# Nanobody mutations at the surface of a Nocardiopsis integrase

The target is a site-specific integrase from Nocardiopsis, or possibly one domain of it, and the binder is a 113-residue nanobody.

Target sequence: MVWTPGRVERWEKGGTVPGEVMVWTPEQTRTFLEHSRKYVWLYPLFHLIAVKGLRRGEAVGLPWAHTRLTDAEADIRTQVVQLSWTTLTSTPKSEAGQRTITLDADTVKVLRGWKKFQNQARLKAGPEWVDSGLVFTRQNGEGWWPSHVSDWFARVARAAGLPPITLHGLRHGAASMALAAGTDVKVVSVELGHSTAHFTQDTYQTVFPDVAKAAAEATAALLCGAAAPAGSGGVVPMR

Starting nanobody: QVQLVESGGGLVQPGRSLRLSCAASGYTLRLSDIAWYRQAPGKQRELVASIWVGMPDYYADSVKGRFTISRDNGKNTVYLQMNSLKPEDTAVYYCNVYGRDYWGQGTQVTVSS

The two are predicted to dock like this:
């Protein structure tokens, strides 16, 4: 369920949160990501979830060894599970959870800049650096506890003046934006690990009413021999 | 061997101040994120404040504006300055290295007339 202007207004007046998984609009998500930039140790993690929809534990547990920036790909094979005051690295419960995701050019740029920043921090820390091999680390090189990422997410969202969602809601927003951009439902399901397709339909209809219109215009353009609309990277070729 | 030792607790009247210290040995706090928690009798332990390297410090709403967390890396120590103390601040206060199971034994703070 989307934080529409009317729902935001009701929340501001009376604190009402509808009872379903809430998602942000693209504008609200952009506002969150802009505010999160000053939280330099977590911004690239939030960016990756917002764009590619990784589960919290998958993002926290993503190693550099499984991340191929030159090929614009990452293998999602592990996740961090938190048990009270300990963490464990595990594989997803099903083969459907193990997958390769494709990284867009902007995400690759964010992760390259982050890698450079992280390498500078590692050199500065010297022998005190914990070599976890993870993409997303704390200032000493250790990975994040999943609950701490969620806590920081909520703090940053509140500081940005945004209505509340969870990291699970941010992941749903990523799925909905991919569908709205014309990505096939099967591709979205595969990239998110096969657990999201059914709950994104309501979000799709609410947030992106123009998607059906854009798809119709793209189809007509193919039949008339016109070029695809500008910024329509989700247009499916006639093959 | 890692040890965290809290100190600076005591009995004080409402409106007064205390400064808690968390001194570490066997572990360098310079690159660590450190949290203060408190636990009142019969209640769950709650986060009070945390100090972060390269990110903003955090304060629980119940203490924001009254408590200040800080660190002195030369002394390998984290502090919690507690101003305008209230009876509801009465608890045992613990420091913890975030992301590690390193806890001190705690220091009692009692705020009463």
């Amino acid at each position: 369920m989307v934080w529409t202007p009317g729902r935001v207004e009701r929340w501001e007046k009376g604190g009402t949160v509808p009872g379903e998984v809430m998602v942000w609009t693209p504008e609200q998500t952009r506002t969150f990501l802009e505010h999160s930039r000053k939280y330099v140790w977590l911004y690239p993690l939030f960016h990756l979830i917002a764009v590619k929809g990784l589960r919290r534990g998958e993002a926290v547990g993503l190693p550099w060894a499984h991340t191929r920036l030159t090929d614009a790909e990452a293998d999602i094979r592990t996740q961090v599970v938190q048990l009270s005051w300990t963490t464990l690295t595990s594989t997803p419960k099903s083969e459907a959870g193990q997958r390769t995701i494709t990284l867009d050019a902007d995400t690759v740029k964010v992760l390259r800049g982050w890698k450079k920043f992280q390498n500078q921090a590692r050199l500065k820390a010297g022998p005190e650096w914990v070599d976890s091999g993870l993409v997303f680390t704390r200032q000493n090189g250790e990975g994040w506890w999943p609950s701490h990422v969620s806590d920081w997410f909520a703090r940053v969202a509140r500081a940005a003046g945004l209505p509340p969602i969870t990291l699970h809601g941010l992941r749903h927003g990523a799925a909905s934006m991919a569908l709205a951009a014309g990505t096939d439902v099967k591709v979205v399901s595969v990239e998110l690990g096969h657990s999201t397709a059914h709950f994104t339909q309501d979000t799709y209809q609410t947030v992106f009413p123009d998607v059906a219109k854009a798809a119709a215009e793209a189809t007509a353009a193919l039949l008339c021999g016109a070029a695809a609309p500008a910024g329509s990277g989700g247009v499916v070729p006639m093959r | 061997q890692v040890q965290l030792v809290e100190s600076g607790g005591g009995l004080v009247q409402p409106g007064r101040s205390l400064r808690l210290s968390c001194a570490a040995s066997g572990y360098t706090l310079r690159l660590s994120d450190i949290a203060w928690y408190r636990q009142a009798p019969g209640k769950q332990r709650e986060l009070v404040a945390s100090i972060w390297v390269g990110m903003p410090d955090y304060y629980a709403d119940s203490v924001k504006g009254r408590f200040t967390i800080s660190r002195d890396n030369g002394k390998n120590t984290v502090y919690l300055q507690m101003n305008s103390l209230k009876p509801e601040d009465t608890a045992v206060y613990y420091c913890n290295v975030y992301g590690r199971d390193y806890w001190g034994q705690g220091t009692q703070v009692t705020v009463s007339s």

The site combines helix residues, including Ala125, His148, Trp152, Arg155 and Arg158, with loop residues such as Tyr39, Trp41, Leu42, Trp85, Glu128 and much of the stretch from Arg138 to Trp145. It offers both aromatic surface and charged side chains. The nanobody meets it with all three CDRs and some framework. Numbering is sequential along each chain and follows no antibody scheme.

Every structure here, and every gain, loss or tie, is computed rather than measured. Each round mutates the incumbent, meaning the best design so far, and is judged against it.

## Round 1: Y58H

Introduced into the binder, Y58H leaves predicted affinity about the same. Tyr58 in CDR2 lies against the target's Arg155, and histidine keeps that contact while adding a hydrogen bond. Either ring seems an adequate partner for the arginine, and the extra bond brings no evident benefit. The starting design remains the incumbent.

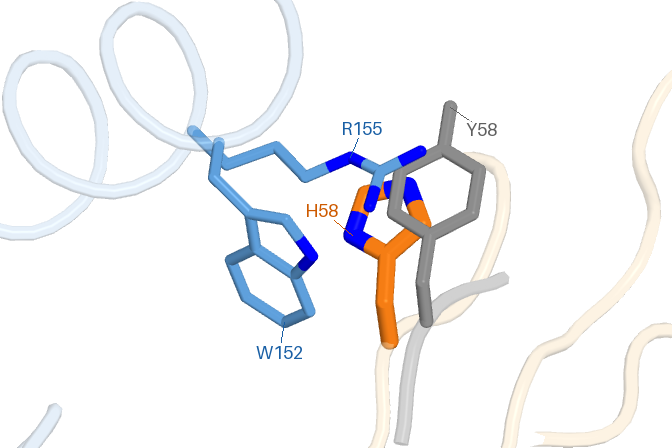
Y58H near target Trp152 and Arg155, with the old side chain in gray, the new one in orange and target residues in blue. In every panel, a dashed line is a polar contact in that particular model; the text goes by what most predictions agree on, which may be fewer bonds.

## Round 2: Y98V

The predicted effect of Y98V on affinity is beneficial. Like the tyrosine it replaces, Val98 in CDR3 packs against the target's His148 and hydrogen-bonds to Arg138 through the backbone. The unchanged contacts do not explain the gain, though a smaller aliphatic group may fit more easily. Y98V is carried forward.

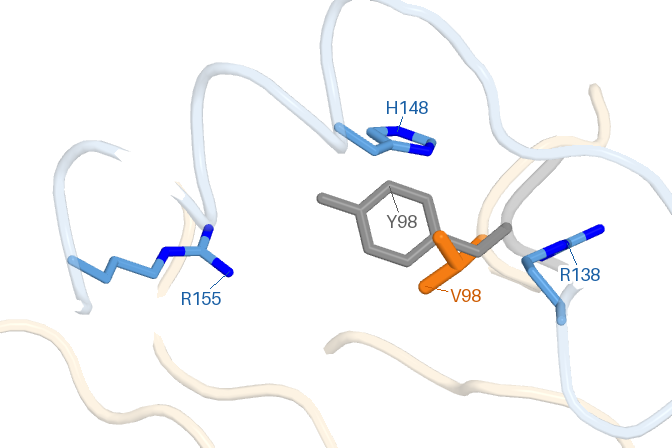
Y98V with target Arg138, His148 and Arg155.

## Round 3: G54W

If the binder takes on G54W, its engagement with the target will likely be severely impaired. Gly54 in CDR2 only grazes the target's Val40 and Trp41, and with tryptophan there, no reliable binding pose emerges. The position may lack room, or the loop may need a backbone shape that glycine adopts most easily. The incumbent stays.

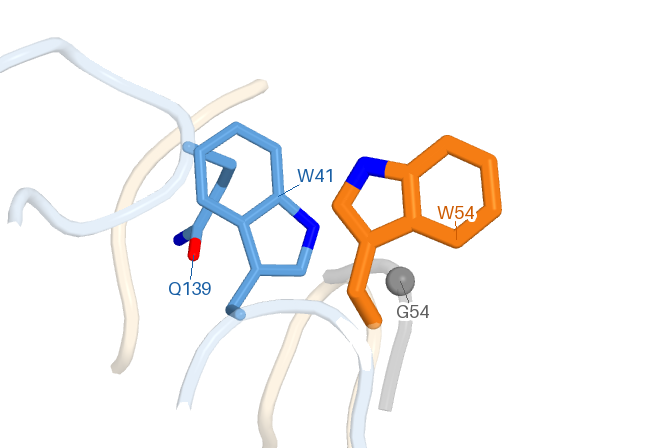
G54W with target Trp41 and Gln139.

## Round 4: L31R

The L31R form of the binder is predicted to grip the target far less tightly. Leu31 in CDR1 rests on the target's Ala125 and Asn140, whereas the arginine variant cannot be placed with confidence. A long, charged side chain probably suits this spot poorly, even with the target's acidic Glu128 nearby. Leu31 is kept.

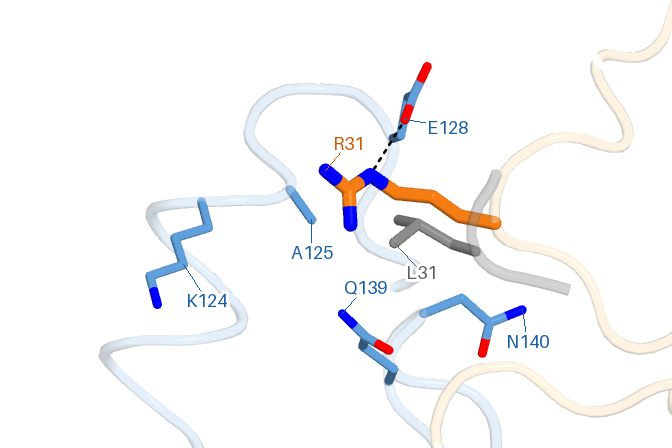
L31R with target Lys124, Ala125, Glu128, Gln139 and Asn140.

## Round 5: G54R and P56Y

For this binder, G54R with P56Y greatly hinders predicted binding. Both lie in CDR2, where Gly54 skims the target's Val40 and Trp41 and Pro56 sits against Tyr39. The variant has no dependable pose. Replacing both glycine and proline with large residues could reshape the loop, but neither mutation can be blamed alone. Both are dropped.

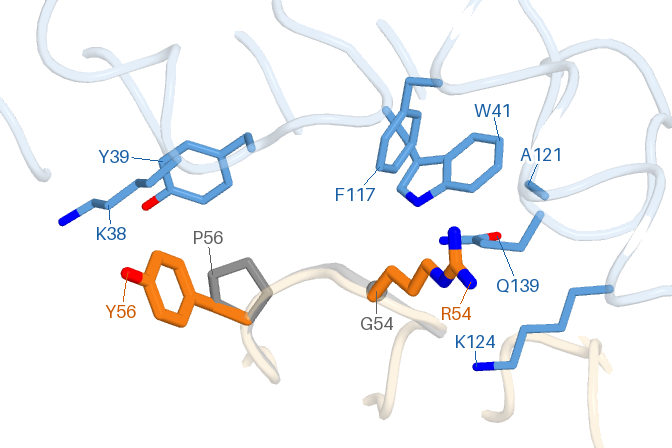
G54R and P56Y laid onto the earlier design's pose, near target residues including Tyr39, Trp41 and Gln139.

## Round 6: M55A and G99I

Introduced together, M55A and G99I severely compromise predicted affinity. In the incumbent, Met55 of CDR2 fills a hydrophobic patch formed by the target's Tyr39, Trp41, Leu42, Trp144 and Trp152, while Gly99 of CDR3 makes a backbone hydrogen bond to Trp145.

The variant docks differently, with Ala55 against the target's His148 and Ile99 against Glu142. Alanine is probably too short to fill the patch, and isoleucine may disturb CDR3, but their effects cannot be separated. Neither is kept.

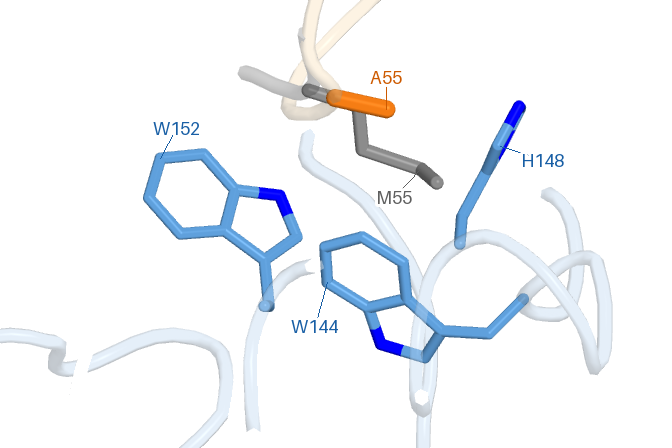
M55A with target Trp144, His148 and Trp152, the old binder laid onto the new pose.

## Round 7: V98L

V98L has a beneficial effect on computed affinity. Leucine retains valine's packing on the target's His148 and the backbone bond to Arg138. Elsewhere, the binder's Trp52 now reaches His148, its Pro56 reaches Trp152, and its Arg100 no longer sits close to the like-charged Arg138. Leucine's extra reach may let the loops settle more snugly. This variant becomes the incumbent.

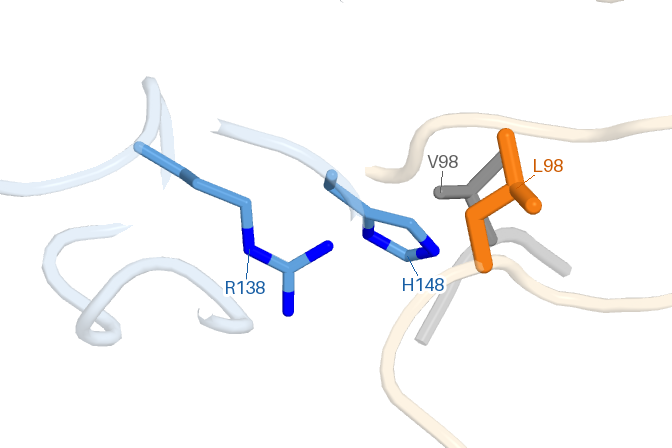
V98L with target Arg138 and His148.

## Round 8: L98S and R100N

With L98S and R100N, the binder's engagement is expected to be greatly impaired. Ser98 hardly reaches the target's Arg138 and His148, both of which leucine engages, and Asn100 has no stable partner where arginine forms a salt bridge with Glu142. The binder's Leu31 gains a contact with Gln139, but CDR3 loses hydrophobic packing and a charge pair at once. Either loss could matter, and the incumbent stands.

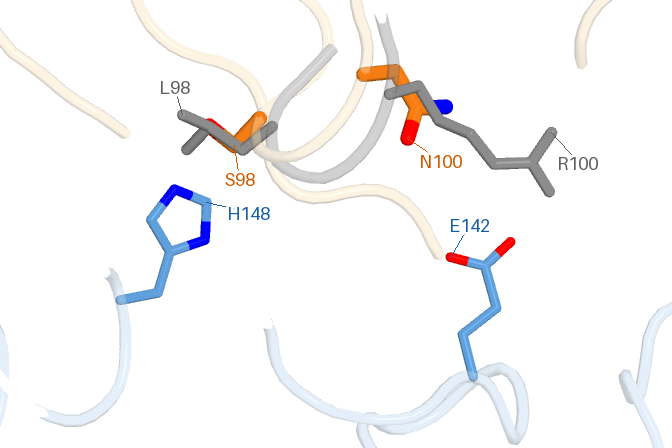
L98S and R100N with target Glu142 and His148.

## Round 9: P56Q and D101V

The form carrying P56Q and D101V is modelled as holding the target much less tightly. Gln56 only brushes the target's Tyr39 and Trp152, against which proline packs. In CDR3, Val101 packs on Trp85, which aspartate scarcely touches. The binder's Met55 picks up Trp144, while its Gly99 loses the bond to Trp145. Losing proline's rigid, nonpolar ring is a plausible cause, although the valine may also contribute. The pair is discarded.

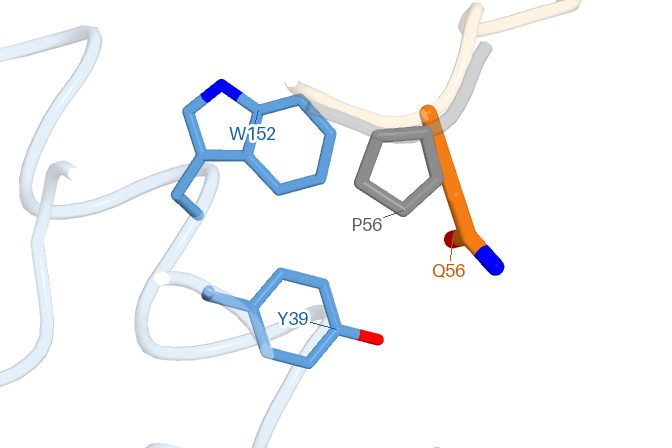
P56Q with target Tyr39 and Trp152.

## Round 10: M55L

For this binder, M55L is predicted to be roughly binding-neutral. Leucine keeps methionine's contacts with the target's Tyr39, Leu42 and Trp152 but gives up Trp41, and the binder's framework residue Tyr37 now meets Trp85. The patch appears to accept another hydrophobic side chain of similar size. The incumbent retains Met55.

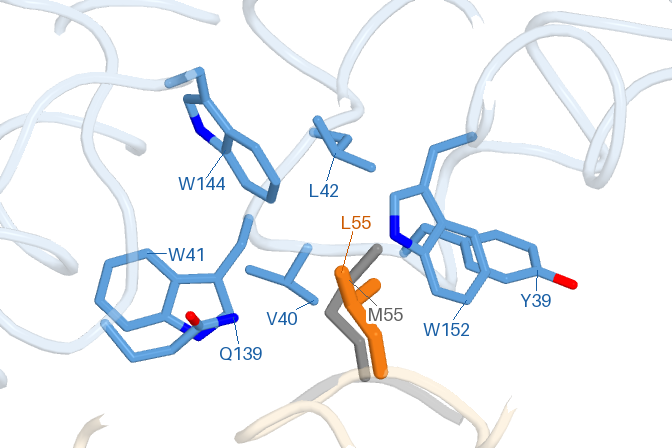
M55L with target residues including Tyr39, Trp41, Leu42, Trp144 and Trp152.

## Round 11: M55L and R100K

Introduced into the binder, M55L with R100K improves predicted affinity. Here Leu55 covers all of methionine's partners, Trp41 included, and adds the target's Trp144. Lys100 preserves arginine's salt bridge with Glu142, although the binder's Gly99 loses its backbone bond to Trp145.

Because M55L alone is neutral, the gain seems to require the lysine, whether by itself or together with leucine. R100K is not tried alone, so that question stays open. Both mutations enter the incumbent.

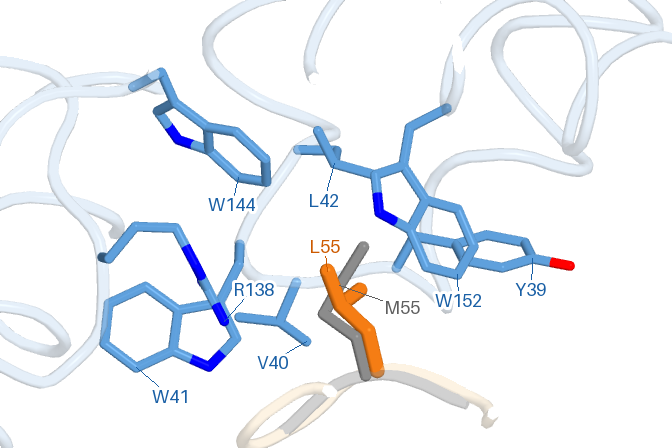
M55L with target residues including Tyr39, Trp41, Leu42, Arg138, Trp144 and Trp152.

## Round 12: L98D

The expected effect of L98D on affinity is detrimental. Aspartate gives up leucine's packing on the target's His148. It instead lies against Arg138, forms a salt bridge with it and makes a backbone bond to Trp145, but also comes close to the negatively charged Glu142. The binder's Tyr37 and Asp101 gain contact with Trp85, while its Leu55 loses Trp41.

Repulsion and the cost of stripping water from a carboxylate may outweigh the new polar bonds. Leu98 stays.

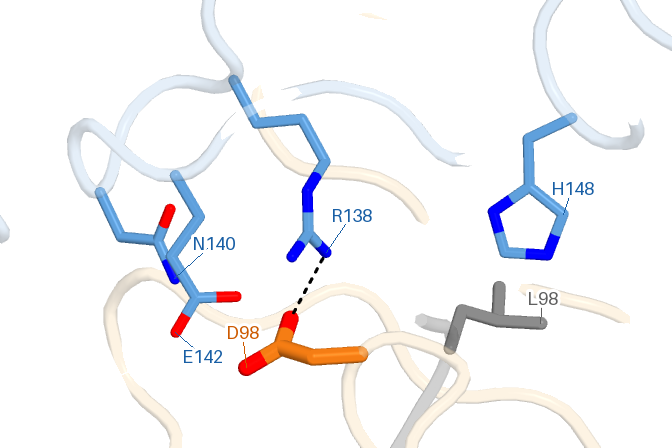
L98D with target Arg138, Asn140, Glu142 and His148.

## Round 13: Y58S

If the binder takes on Y58S, its engagement will likely be impaired. Serine hydrogen-bonds to the target's Arg155 but does not pack against it as tyrosine does. The binder's Leu55 also loses Trp41, and its framework Asp61 loses a salt bridge with Arg158. Since histidine keeps the packing and ties with tyrosine, the ring seems to matter more than a hydrogen bond. Tyr58 is retained.

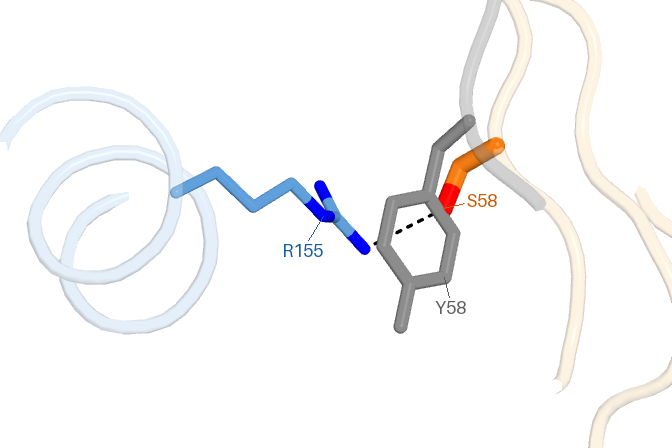
Y58S with target Arg155.

## Round 14: L31F

The L31F form is predicted to grip the target about as tightly as the incumbent. Leu31 by now touches the target's Ala125, Glu128, Gln139 and Asn140. Phenylalanine keeps all but Asn140 and adds a backbone hydrogen bond to Gln139. Its tolerance suggests that arginine's trouble here is charge or shape more than bulk. The incumbent is unchanged.

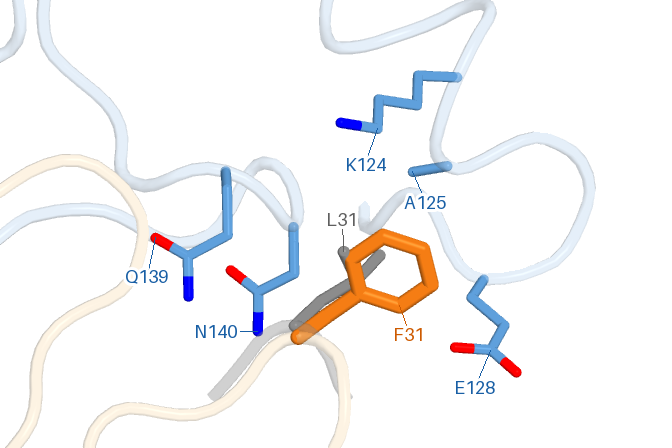
L31F with target Lys124, Ala125, Glu128, Gln139 and Asn140.

## Round 15: D33V

For this binder, D33V greatly hinders computed binding. Asp33 in CDR1 forms a salt bridge with the target's Arg138, which valine hardly contacts. The binder's Leu55 also loses Trp41, and its Asp61 loses Arg158. This single mutation suggests that the charge pair anchors the wider interface, perhaps by compensating for an arginine that the binder partly covers. Asp33 stays.

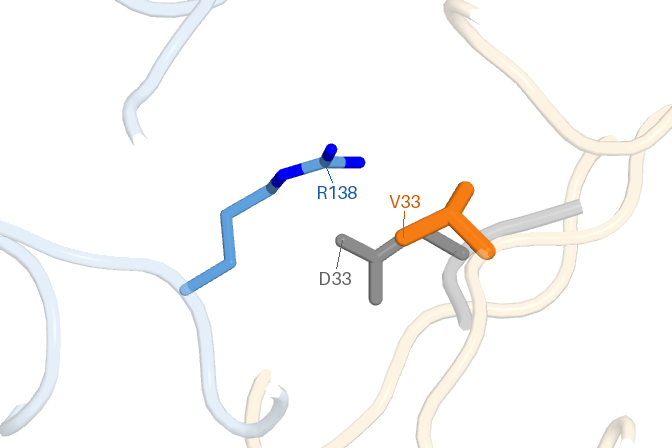
D33V with target Arg138.

## Round 16: W52S and L98Y

Introduced together, W52S and L98Y give a sharply reduced predicted affinity. Trp52 in CDR2 spans the target's Trp144, His148 and Trp152, whereas serine makes only glancing contact with Gln139 and Trp152. Tyr98 packs on His148 as leucine does, and the binder's Val53 gains a backbone bond to Gln139.

Removing the large indole probably leaves a gap, but earlier rounds also place tyrosine below leucine at position 98, so both mutations may contribute. Neither is adopted.

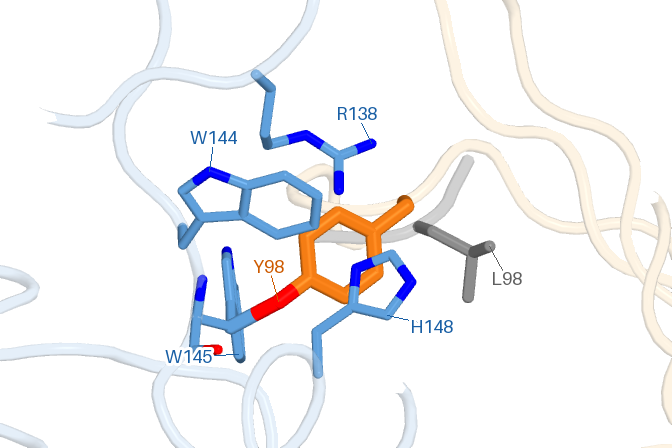
L98Y with target Arg138, Trp144, Trp145 and His148.

## The resulting design

The best design is the incumbent from round 11, which differs from the start by M55L, Y98L and R100K. Its predicted binding is far better than that of the starting nanobody, and its interface is modelled with confidence.

Final nanobody: QVQLVESGGGLVQPGRSLRLSCAASGYTLRLSDIAWYRQAPGKQRELVASIWVGLPDYYADSVKGRFTISRDNGKNTVYLQMNSLKPEDTAVYYCNVLGKDYWGQGTQVTVSS

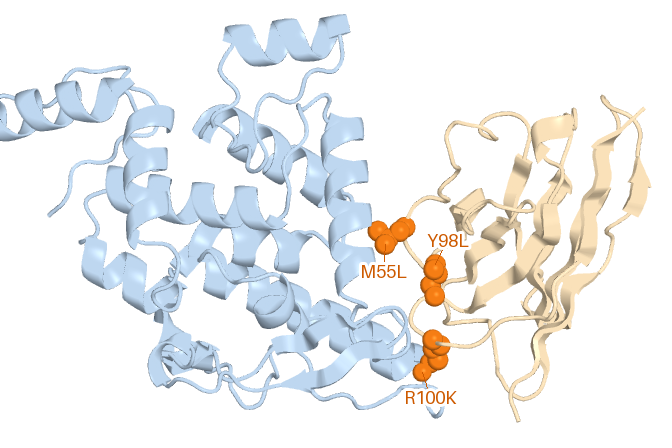
The final complex, with the target in pale blue, the binder in pale orange and side chains that differ from the start as orange spheres.

## What this target wants from a binder

The predictions favor hydrophobic packing over the target's aromatic surface. On the binder, that means leucine or methionine at position 55 in the patch around Tyr39, Leu42 and Trp152, and leucine at 98 against His148, ahead of valine, tyrosine or aspartate. Trp52 and Pro56 pack alongside and look worth keeping, though they are changed only in double mutants. Position 31 accepts leucine or phenylalanine, and position 58 prefers a ring, tyrosine or histidine, against the target's Arg155.

The models also favor matched charges. The clearest case is the binder's Asp33 opposite Arg138, followed by a positive residue at 100 opposite Glu142, with lysine preferred in the presence of Leu55. The binder's Arg30 and Asp61 pair with Glu128 and Arg158, and its Val53 and Trp103 pack on Gln139 and Trp85, but none of these binder positions is tested by mutation.

The predictions argue against bulky replacements for the binder's Gly54, arginine at 31, removing the charge at 33 and shrinking the large packing residues. An added hydrogen bond or salt bridge is not expected to repay the packing given up to make it.